# Antibody Fv mutants against a GYD family protein

Target, a GYD family protein: MPTYAAIATIETGQFQNAQELAAIWGDVRADLEAQDCDLQDAYVLLGERDVLLVFDAPDREAALQASIAAERYGIDMQTMEAMDVEKLGDVVQDL

Starting Fv and first template, numbered sequentially along each chain: VH: QVQLVQSGAEVKKPGSSVKVSCKASGYTFTNYALNWVRQAPGQGLEWMGRVFPKHDYIDYAEKFKKRVTITADKSTSTAYMELSSLRSEDTAVYYCARELPYLPALGYWGQGTLVTVSS VL: EIVLTQSPDFQSVTPKEKVTITCSANSAVNLMYWYQQKPDQSPKLWVHGTSNLESGVPSRFSGSGSGTDFTLTINSLEAEDAATYYCHHDMLNSSTFGGGTKVEIK

Folding the sequences together gives this model.
Amino acid sequence: MPTYAAIATIETGQFQNAQELAAIWGDVRADLEAQDCDLQDAYVLLGERDVLLVFDAPDREAALQASIAAERYGIDMQTMEAMDVEKLGDVVQDL
Amino acid sequence: QVQLVQSGAEVKKPGSSVKVSCKASGYTFTNYALNWVRQAPGQGLEWMGRVFPKHDYIDYAEKFKKRVTITADKSTSTAYMELSSLRSEDTAVYYCARELPYLPALGYWGQGTLVTVSS
Amino acid sequence: EIVLTQSPDFQSVTPKEKVTITCSANSAVNLMYWYQQKPDQSPKLWVHGTSNLESGVPSRFSGSGSGTDFTLTINSLEAEDAATYYCHHDMLNSSTFGGGTKVEIK
Repeated sequence: MPTYAAIATIETGQFQNAQELAAIWGDVRADLEAQDCDLQDAYVLLGERDVLLVFDAPDREAALQASIAAERYGIDMQTMEAMDVEKLGDVVQDL
Repeated sequence: QVQLVQSGAEVKKPGSSVKVSCKASGYTFTNYALNWVRQAPGQGLEWMGRVFPKHDYIDYAEKFKKRVTITADKSTSTAYMELSSLRSEDTAVYYCARELPYLPALGYWGQGTLVTVSS
Repeated sequence: EIVLTQSPDFQSVTPKEKVTITCSANSAVNLMYWYQQKPDQSPKLWVHGTSNLESGVPSRFSGSGSGTDFTLTINSLEAEDAATYYCHHDMLNSSTFGGGTKVEIK
């Protein structure tokens, strides 16, 4: 199953407390799972962007639906397909 | 100043179709989903589906999936809901509603369109 | 599919009394939304994110809950609060309303 990395900014000025933010992340996770996506890791970032997500999705349509789901919560995601560095050798051999 | 202005009331015969429009203004049309929700007389709210104009993505309620077509015209900032094979139980007020910028709560509602299905 | 069950269907309540409306989901949900609807009007978003009042909503309203059980409370009913209240949960590819609770002044 392809892996995706998403770097996101959260418009936190819209939310009234940390409990609401946690519930929003619960809904985002639930939407990913409903699209057969598997959230592997989530990291709070220091800097311009707020969160890094790493997830598996069965195809690009599922990854798009995950992005749409997050955007509805003011989570501006930039989603990229990712490849394990250890597998880079396999890709080069197939060229 | 978000506004959602819907087309006028309609009287239809059973077996026909109706197409309700929802013209959006006061925001960037492609940035937010528009939902369709109906309410039969004396009854509760029933979600029918929505369009995400940015992605051309439409999700339908399972109950309506075979009879409803939801579309959006980005050039006119207008969404449409067409319900086919009308029955008397489709008599209802049909609303369009836009989500909040940061939650899928329906923060902005059209005035509603009464569709009456009678023989 | 999430199913929301509101209770009660109807309340007739003396002014100044407390009104409690419950919304139960058939499985855990993270956020609940509430709408107020008066006769012949469009619904209005009333509470978002479970407990956050929309602008202009009087402080006598409060929302709470988690998991499967959510509550909208009016701590001292006023005449203008007579309306039907709906709970609402939304996910991509799924949106559902409770059946509504009609609140009347006795």

All structures here are computed, and the binding outcomes are predictions drawn from them, not measurements.

## Heavy-chain His55→Tyr + Leu103→Phe + Pro104→Ala; light-chain Asp90→Ser

Q: What happens when two side chains grow and two shrink?

A: The mutant is predicted to bind much more weakly than the template, with no reliable pose. In the template, heavy-chain Leu103 and Pro104 rest against target Tyr73, and light-chain Asp90 forms a salt bridge with target Arg72. Which disturbance matters is unclear.

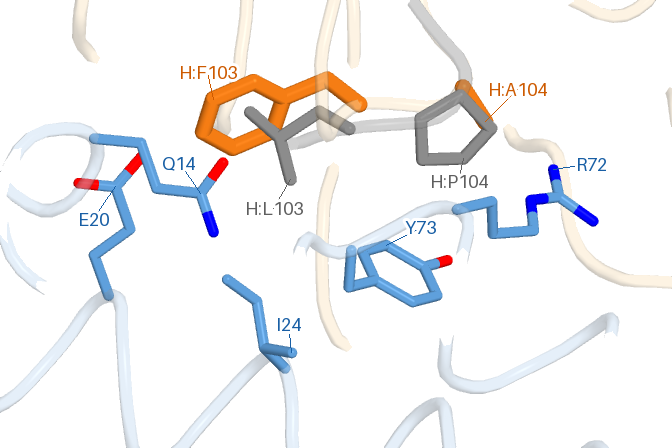
Heavy-chain Leu103→Phe + Pro104→Ala near target Ile24, Arg72 and Tyr73, with old side chains gray, new ones orange and target residues blue. Throughout, dashed lines are the polar contacts of just the one model drawn; the discussion ignores those that don't recur across predictions.

## Heavy-chain Leu103→Pro; light-chain Leu31→Phe + Asn52→Arg + Leu92→Tyr

Q: How does replacing three leucines with rings, alongside a new arginine, fare?

A: It is expected to hurt. Light-chain Arg52 gains a salt bridge to target Glu20, but heavy-chain Pro103, lacking an amide hydrogen, loses the backbone hydrogen bond to target Arg72. Light-chain Phe31 packs only on target Ala23, and Tyr92 merely grazes target Asp31. The losses probably outweigh the new charge pair.

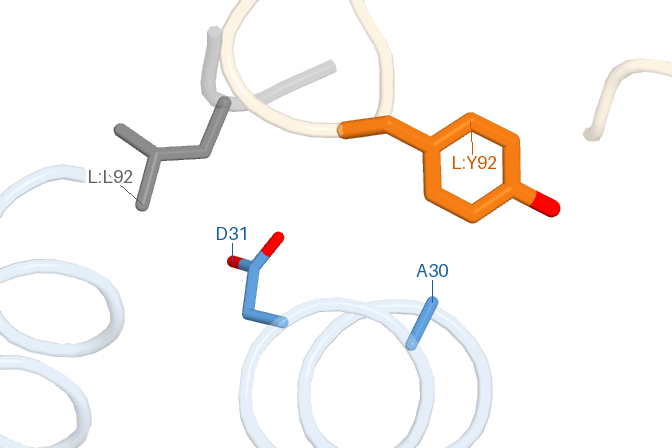
Light-chain Leu92→Tyr near target Ala30 and Asp31, with the old binder overlaid on the new pose.

## Heavy-chain Arg50→Ser + Phe52→Glu + Tyr102→Val; light-chain Asp90→Leu

Q: What follows from rearranging charges and removing two aromatic rings?

A: Predicted binding is far weaker, and the model cannot place the mutant confidently. Removing heavy-chain Arg50 should ease repulsion with target Arg72. However, heavy-chain Phe52 packed on target Ile68 and Arg72, which glutamate may do poorly, and light-chain Leu90 cannot form a salt bridge.

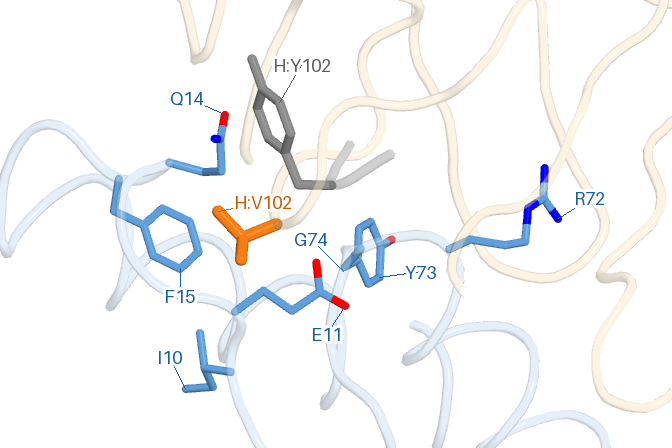
Heavy-chain Tyr102→Val near target Gln14 and Phe15.

## Heavy-chain Tyr57→Phe + Tyr102→Ile + Pro104→Val; light-chain Asn30→Ala

Q: What does a less polar surface do?

A: It is expected to hurt badly, and no dependable pose emerges. The mutations remove side-chain groups from heavy-chain Tyr57 and light-chain Asn30, which hydrogen-bonded to target Gln65 and Asp27, respectively. Losing heavy-chain Pro104 may also loosen CDR-H3.

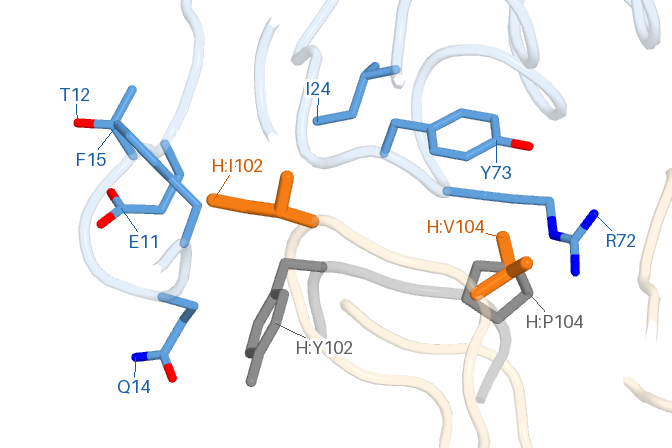
Heavy-chain Tyr102→Ile + Pro104→Val near target Gln14, Phe15, Arg72 and Tyr73.

## Heavy-chain Leu103→Phe; light-chain Asn30→Ile + Leu31→Met + Leu92→Phe

Q: How do these hydrophobic replacements compare with the template?

A: The mutant is predicted to bind far more weakly, and its placement is uncertain. Light-chain Ile30 cannot reproduce asparagine's side-chain hydrogen bonds along the target helix carrying Gly26 and Asp27. Light-chain Phe92 may also be too bulky where leucine met target Gln65 and Ala69.

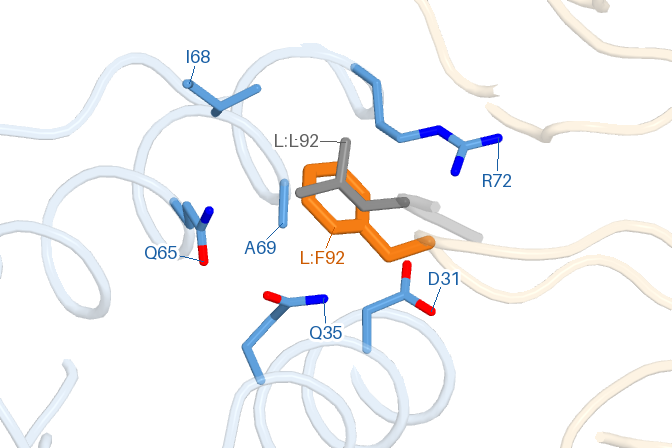
Light-chain Leu92→Phe near target Asp31, Gln65 and Ala69.

## Heavy-chain Arg50→Gly + Tyr57→Phe + Tyr102→Leu; light-chain Leu31→Tyr

Q: What if CDR-H2 and CDR-H3 lose polar groups while CDR-L1 gains a ring?

A: A large drop in binding is predicted, with no trustworthy pose. Light-chain Leu31 sat against target Ala23, Ile24 and Asp27, where tyrosine could be crowded. Heavy-chain Gly50 may add unwanted flexibility, though neither explanation is isolated.

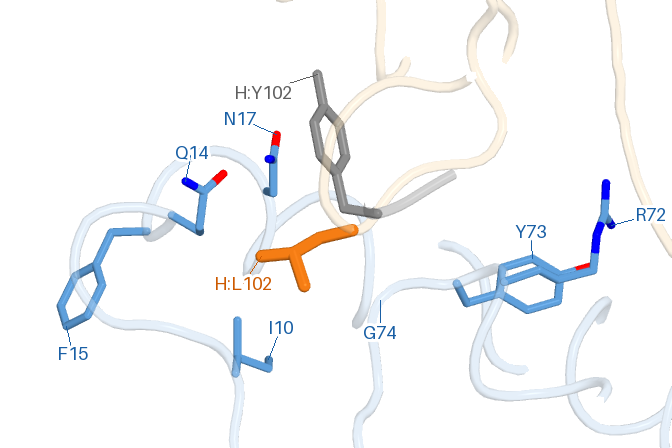
Heavy-chain Tyr102→Leu near target Gln14 and Phe15.

## Heavy-chain His55→Thr + Tyr102→Trp + Pro104→Phe; light-chain Asp90→Glu

Q: What comes of enlarging the CDR-H3 tip, with changes in two other loops?

A: This is expected to hurt greatly; the complex cannot be modelled with confidence. Heavy-chain Phe104 may not fit where proline met target Arg72 and Tyr73. Heavy-chain Thr55 may also fall short of target Glu71, which histidine hydrogen-bonded.

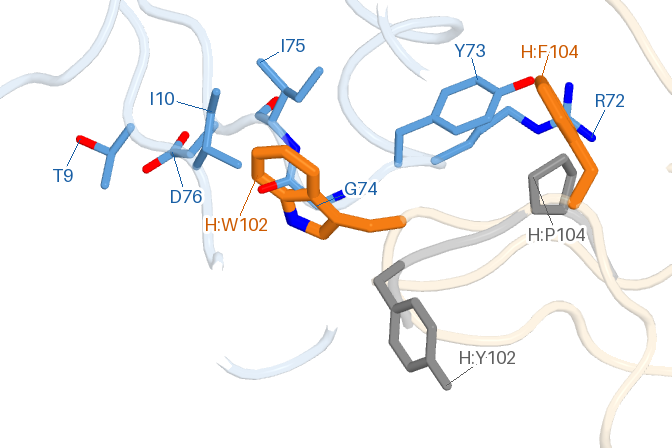
Heavy-chain Tyr102→Trp + Pro104→Phe, overlaid on the template's pose near target Arg72, Tyr73 and Gly74.

## Heavy-chain Lys54→Val + Glu99→Arg + Pro101→Asn; light-chain Asp90→Leu

Q: What happens when one charge is reversed and two are removed?

A: Much weaker binding is predicted, without a credible pose. Heavy-chain Lys54 paired with target Glu71, while heavy-chain Glu99 and light-chain Asp90 paired with target Arg72. None of those salt bridges can survive, and Arg99 probably repels the target's arginine.

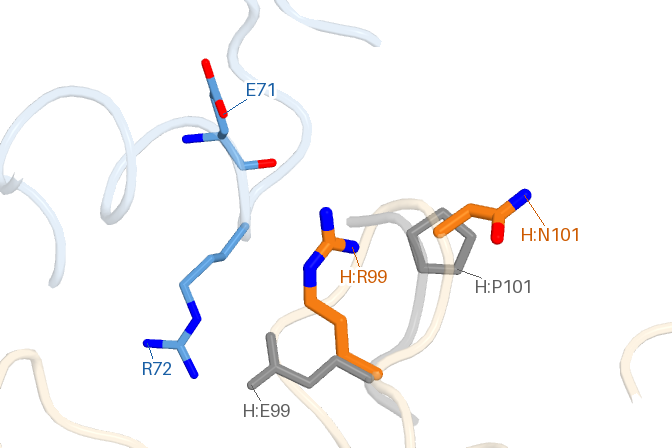
Heavy-chain Glu99→Arg + Pro101→Asn, overlaid on the template's pose near target Glu71 and Arg72.

## Heavy-chain Phe52→Trp + Leu103→Phe; light-chain Met91→Leu + Asn93→His

Q: How do larger heavy-chain side chains fare with a modified CDR-L3?

A: The mutant is predicted to bind more tightly and becomes the template, carrying all four mutations forward. Heavy-chain Trp52 extends its packing to target Glu71, and Phe103 reaches target Glu20 while keeping the backbone bond to Arg72. Light-chain Leu91 adds contact with target Asp27, and His93 hydrogen-bonds to target Gln35 and Gln65, which asparagine only brushed.

Broader coverage plausibly offsets heavy-chain Tyr57 losing touch with target Gln65. Phe103 also appeared in two much weaker mutants, so its companions seem to matter.

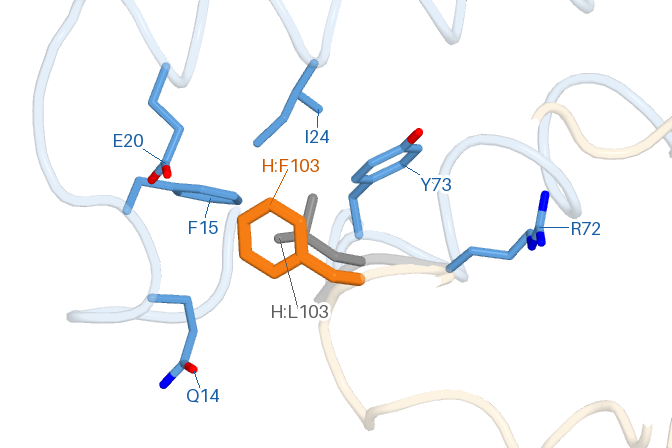
Heavy-chain Leu103→Phe near target Glu20, Ile24, Arg72 and Tyr73.

## Heavy-chain Trp52→Phe + His55→Tyr + Tyr102→Arg + Phe103→Leu

Q: What do two reversions do alongside a new tyrosine and arginine?

A: They are expected to hurt as a group. Heavy-chain Phe52 and Leu103 give up packing on target Glu71 and Glu20, respectively, while Tyr55 preserves histidine's contacts. Heavy-chain Arg102 gains a salt bridge to target Glu11 but leaves Tyr73 and Gly74. The result is consistent with the larger rings being useful.

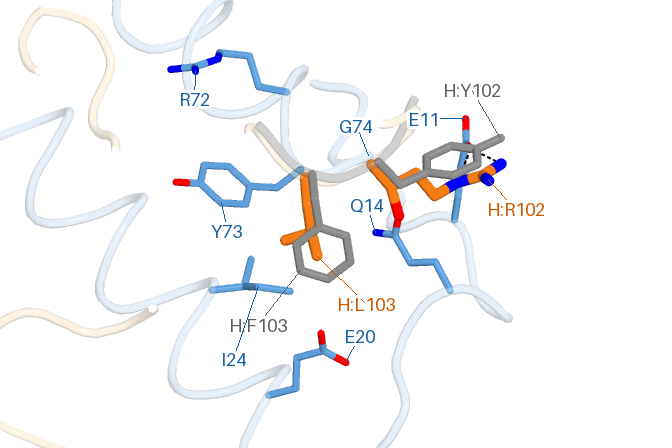
Heavy-chain Tyr102→Arg + Phe103→Leu near target Glu11, Glu20, Ile24 and Tyr73.

## Light-chain Gly49→Thr + His89→Tyr + Asp90→His + Leu92→Gly

Q: What is the effect of reshaping CDR-L2 and CDR-L3 together?

A: Binding is predicted to be far weaker, with no convincing pose. Light-chain Gly92 has no side chain to replace leucine's packing on target Ile68, Ala69 and Arg72. Light-chain positions 49 and 89 had only marginal contact with the target, but added bulk there could disturb the loops.

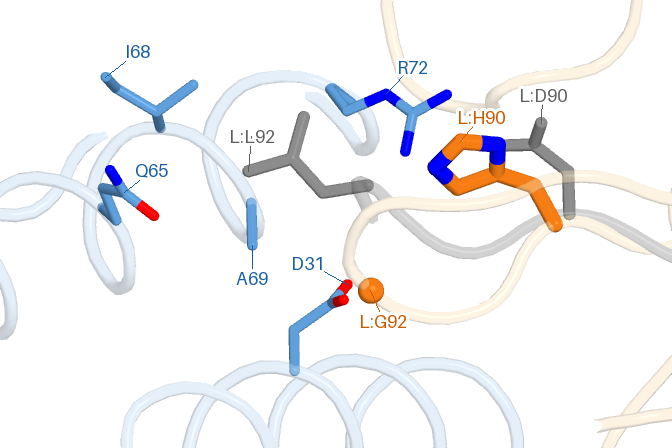
Light-chain Leu92→Gly + Asp90→His, overlaid on the template's pose near target Asp31, Ala69 and Arg72.

## Heavy-chain Arg50→Tyr + Pro101→Ser + Tyr102→Asp; light-chain Asp90→Ser

Q: What happens when CDR-H2 and CDR-L3 each lose a charge and CDR-H3 gains one?

A: The combination is expected to help, and this mutant becomes the template. Heavy-chain Tyr50 removes a positive charge beside target Arg72. Light-chain Ser90 holds that arginine by a hydrogen bond instead of a salt bridge, and light-chain Leu91 gains a backbone hydrogen bond to it.

Heavy-chain Ser101 stays peripheral, and Asp102 packs only on target Gln14. Relieved repulsion may explain the gain, though earlier mutants lacking Arg50 fared badly and no mutation is tested alone.

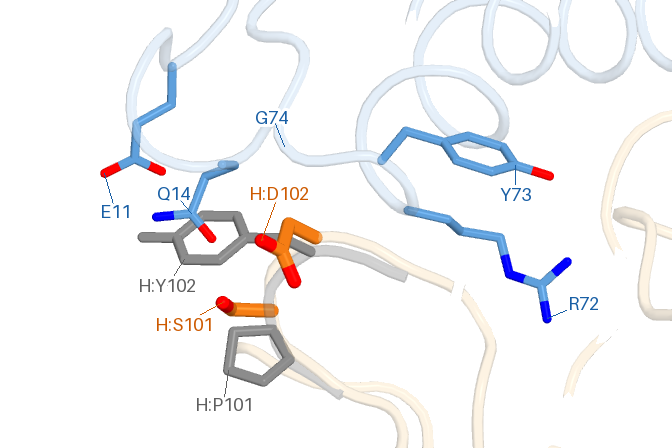
Heavy-chain Tyr102→Asp + Pro101→Ser near target Gln14, Arg72 and Gly74.

## Heavy-chain Pro104→Leu; light-chain Leu31→Thr + Ser90→Arg + Leu91→Pro

Q: How does the Fv respond to losing a CDR-H3 proline and gaining one in CDR-L3, among these changes?

A: It is predicted to bind much more weakly and finds no reliable pose. Light-chain Arg90 puts a like charge where serine bonded to target Arg72. Light-chain Pro91 may distort the neighboring backbone, which also bonded to that arginine.

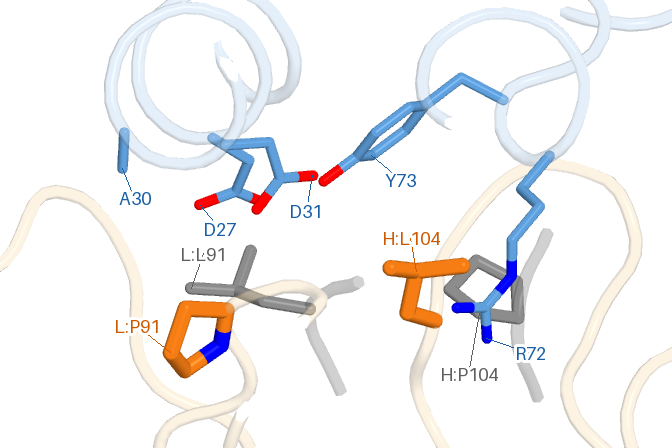
Light-chain Leu91→Pro and heavy-chain Pro104→Leu near target Asp27, Asp31, Arg72 and Tyr73.

## Heavy-chain Asp102→Pro + Phe103→His; light-chain Leu31→Asn + Leu92→Met

Q: What results when this set makes two hydrophobic positions polar?

A: Weaker binding is predicted. Heavy-chain His103 hydrogen-bonds to target Glu20 but loses Tyr73 and the backbone bond to Arg72. Light-chain Asn31 leaves target Ile24 and Tyr73, and Met92 leaves target Gln65. Heavy-chain Pro102 picks up target Phe15 and Tyr73, apparently too little to compensate.

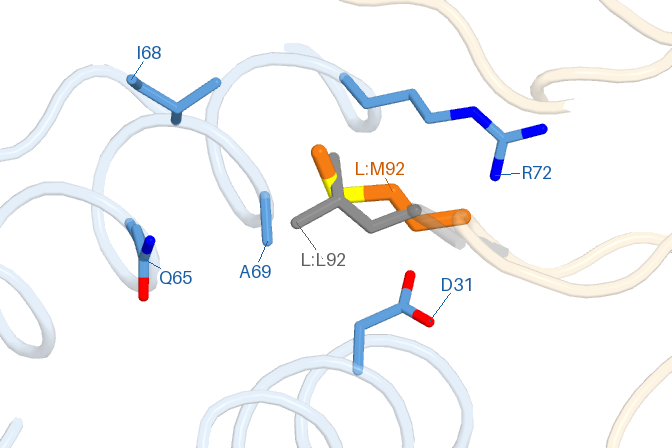
Light-chain Leu92→Met near target Asp31, Gln65 and Ala69.

## Heavy-chain Pro104→Gly; light-chain Leu31→Gly + Ser90→Asn + Leu91→Thr

Q: What do two glycines and two polar replacements do?

A: They are expected to hurt severely, leaving the pose unresolved. Heavy-chain Pro104 and light-chain Leu31 both packed on target Tyr73, so glycines probably leave gaps and floppier loops. Light-chain Thr91 offers less surface to target Asp27, Ala30 and Asp31.

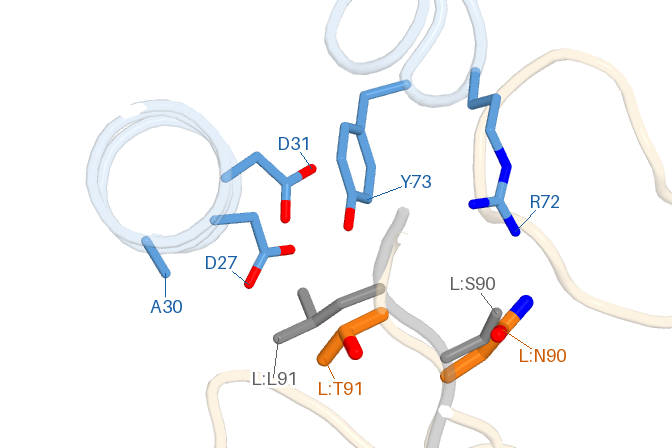
Light-chain Leu91→Thr + Ser90→Asn near target Asp27, Asp31 and Arg72.

## Heavy-chain Trp52→Val + Pro104→Tyr; light-chain Asn52→His + His93→Ser

Q: What if two positions lose aromatic rings and two gain them?

A: Predicted binding falls sharply, and no pose is well supported. Heavy-chain Val52 is unlikely to span target Ile68, Glu71 and Arg72 as tryptophan did, while Tyr104 may crowd proline's site. Light-chain Ser93 may be too short to link target Gln35 and Gln65.

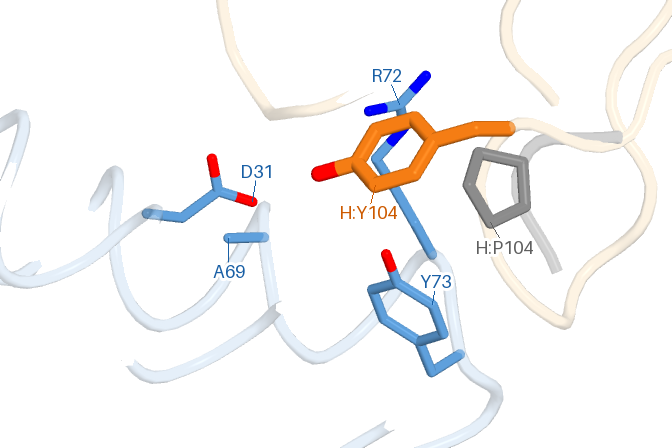
Heavy-chain Pro104→Tyr, overlaid on the template's pose near target Arg72 and Tyr73.

## Heavy-chain Trp52→Tyr + Asp102→Arg; light-chain Leu31→Asn + Leu91→Ala

Q: How does a charge reversal fare alongside three smaller side chains?

A: This mutant is predicted to bind far more weakly, despite new polar contacts. Heavy-chain Tyr52 hydrogen-bonds to target Glu71, Arg102 forms a salt bridge with target Glu20, and light-chain Asn31 bonds to target Ala23's backbone and Asp27. However, light-chain positions 31 and 91 lose their packing, and heavy-chain Pro104 leaves target Arg72. Exposed polar bonds, which compete with water, probably cannot replace that close fit.

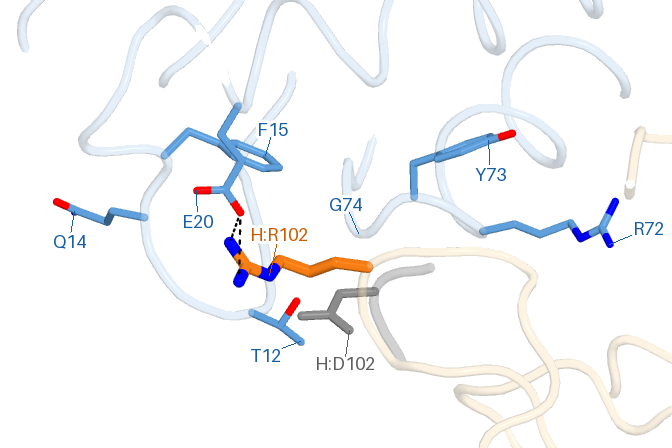
Heavy-chain Asp102→Arg near target Gln14, Phe15 and Glu20.

## The final template

The best design carries heavy-chain Arg50→Tyr + Phe52→Trp + Pro101→Ser + Tyr102→Asp + Leu103→Phe and light-chain Asp90→Ser + Met91→Leu + Asn93→His. It is predicted to bind far more tightly than the starting Fv, with moderate confidence in the modelled interface.

Final sequence: VH: QVQLVQSGAEVKKPGSSVKVSCKASGYTFTNYALNWVRQAPGQGLEWMGYVWPKHDYIDYAEKFKKRVTITADKSTSTAYMELSSLRSEDTAVYYCARELSDFPALGYWGQGTLVTVSS VL: EIVLTQSPDFQSVTPKEKVTITCSANSAVNLMYWYQQKPDQSPKLWVHGTSNLESGVPSRFSGSGSGTDFTLTINSLEAEDAATYYCHHSLLHSSTFGGGTKVEIK

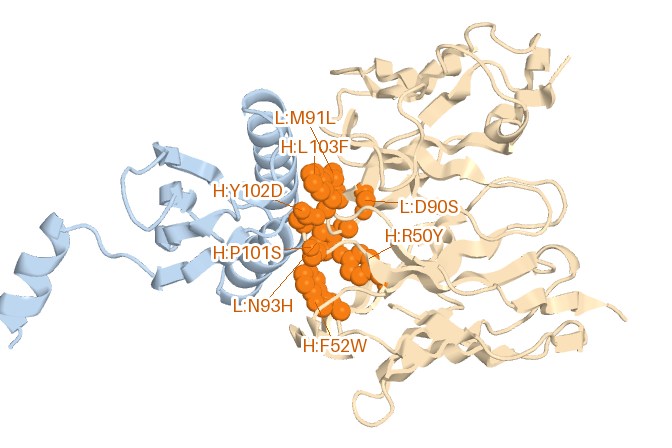
The final complex, with the target pale blue, the binder pale orange and side chains that differ from the start as orange spheres.

## What this target wants from a binder

Because mutations came in groups, these preferences are inferences. The predictions favor surrounding target Arg72 with an acid at heavy-chain 99, serine at light-chain 90, and backbone hydrogen bonds from heavy-chain 103 and light-chain 91. Heavy-chain Lys54 and His55 supply polar partners for target Glu71.

They also favor close packing: a broad ring at heavy-chain 52 over target Ile68, and heavy-chain Phe103 and Pro104 with light-chain Leu31 around target Ile24 and Tyr73. Leucines suit light-chain 91 and 92, near target Ala30, Asp31 and Ala69. Light-chain Asn30, Asn52 and His93 provide hydrogen bonds to target Asp27, Glu20 and the Gln35/Gln65 pair, respectively.

The predictions argue against positive charge near target Arg72 and against trading packing for extra polar bonds. Every mutant replacing heavy-chain Pro104 or light-chain Leu31 is predicted to bind more weakly, so both are best retained.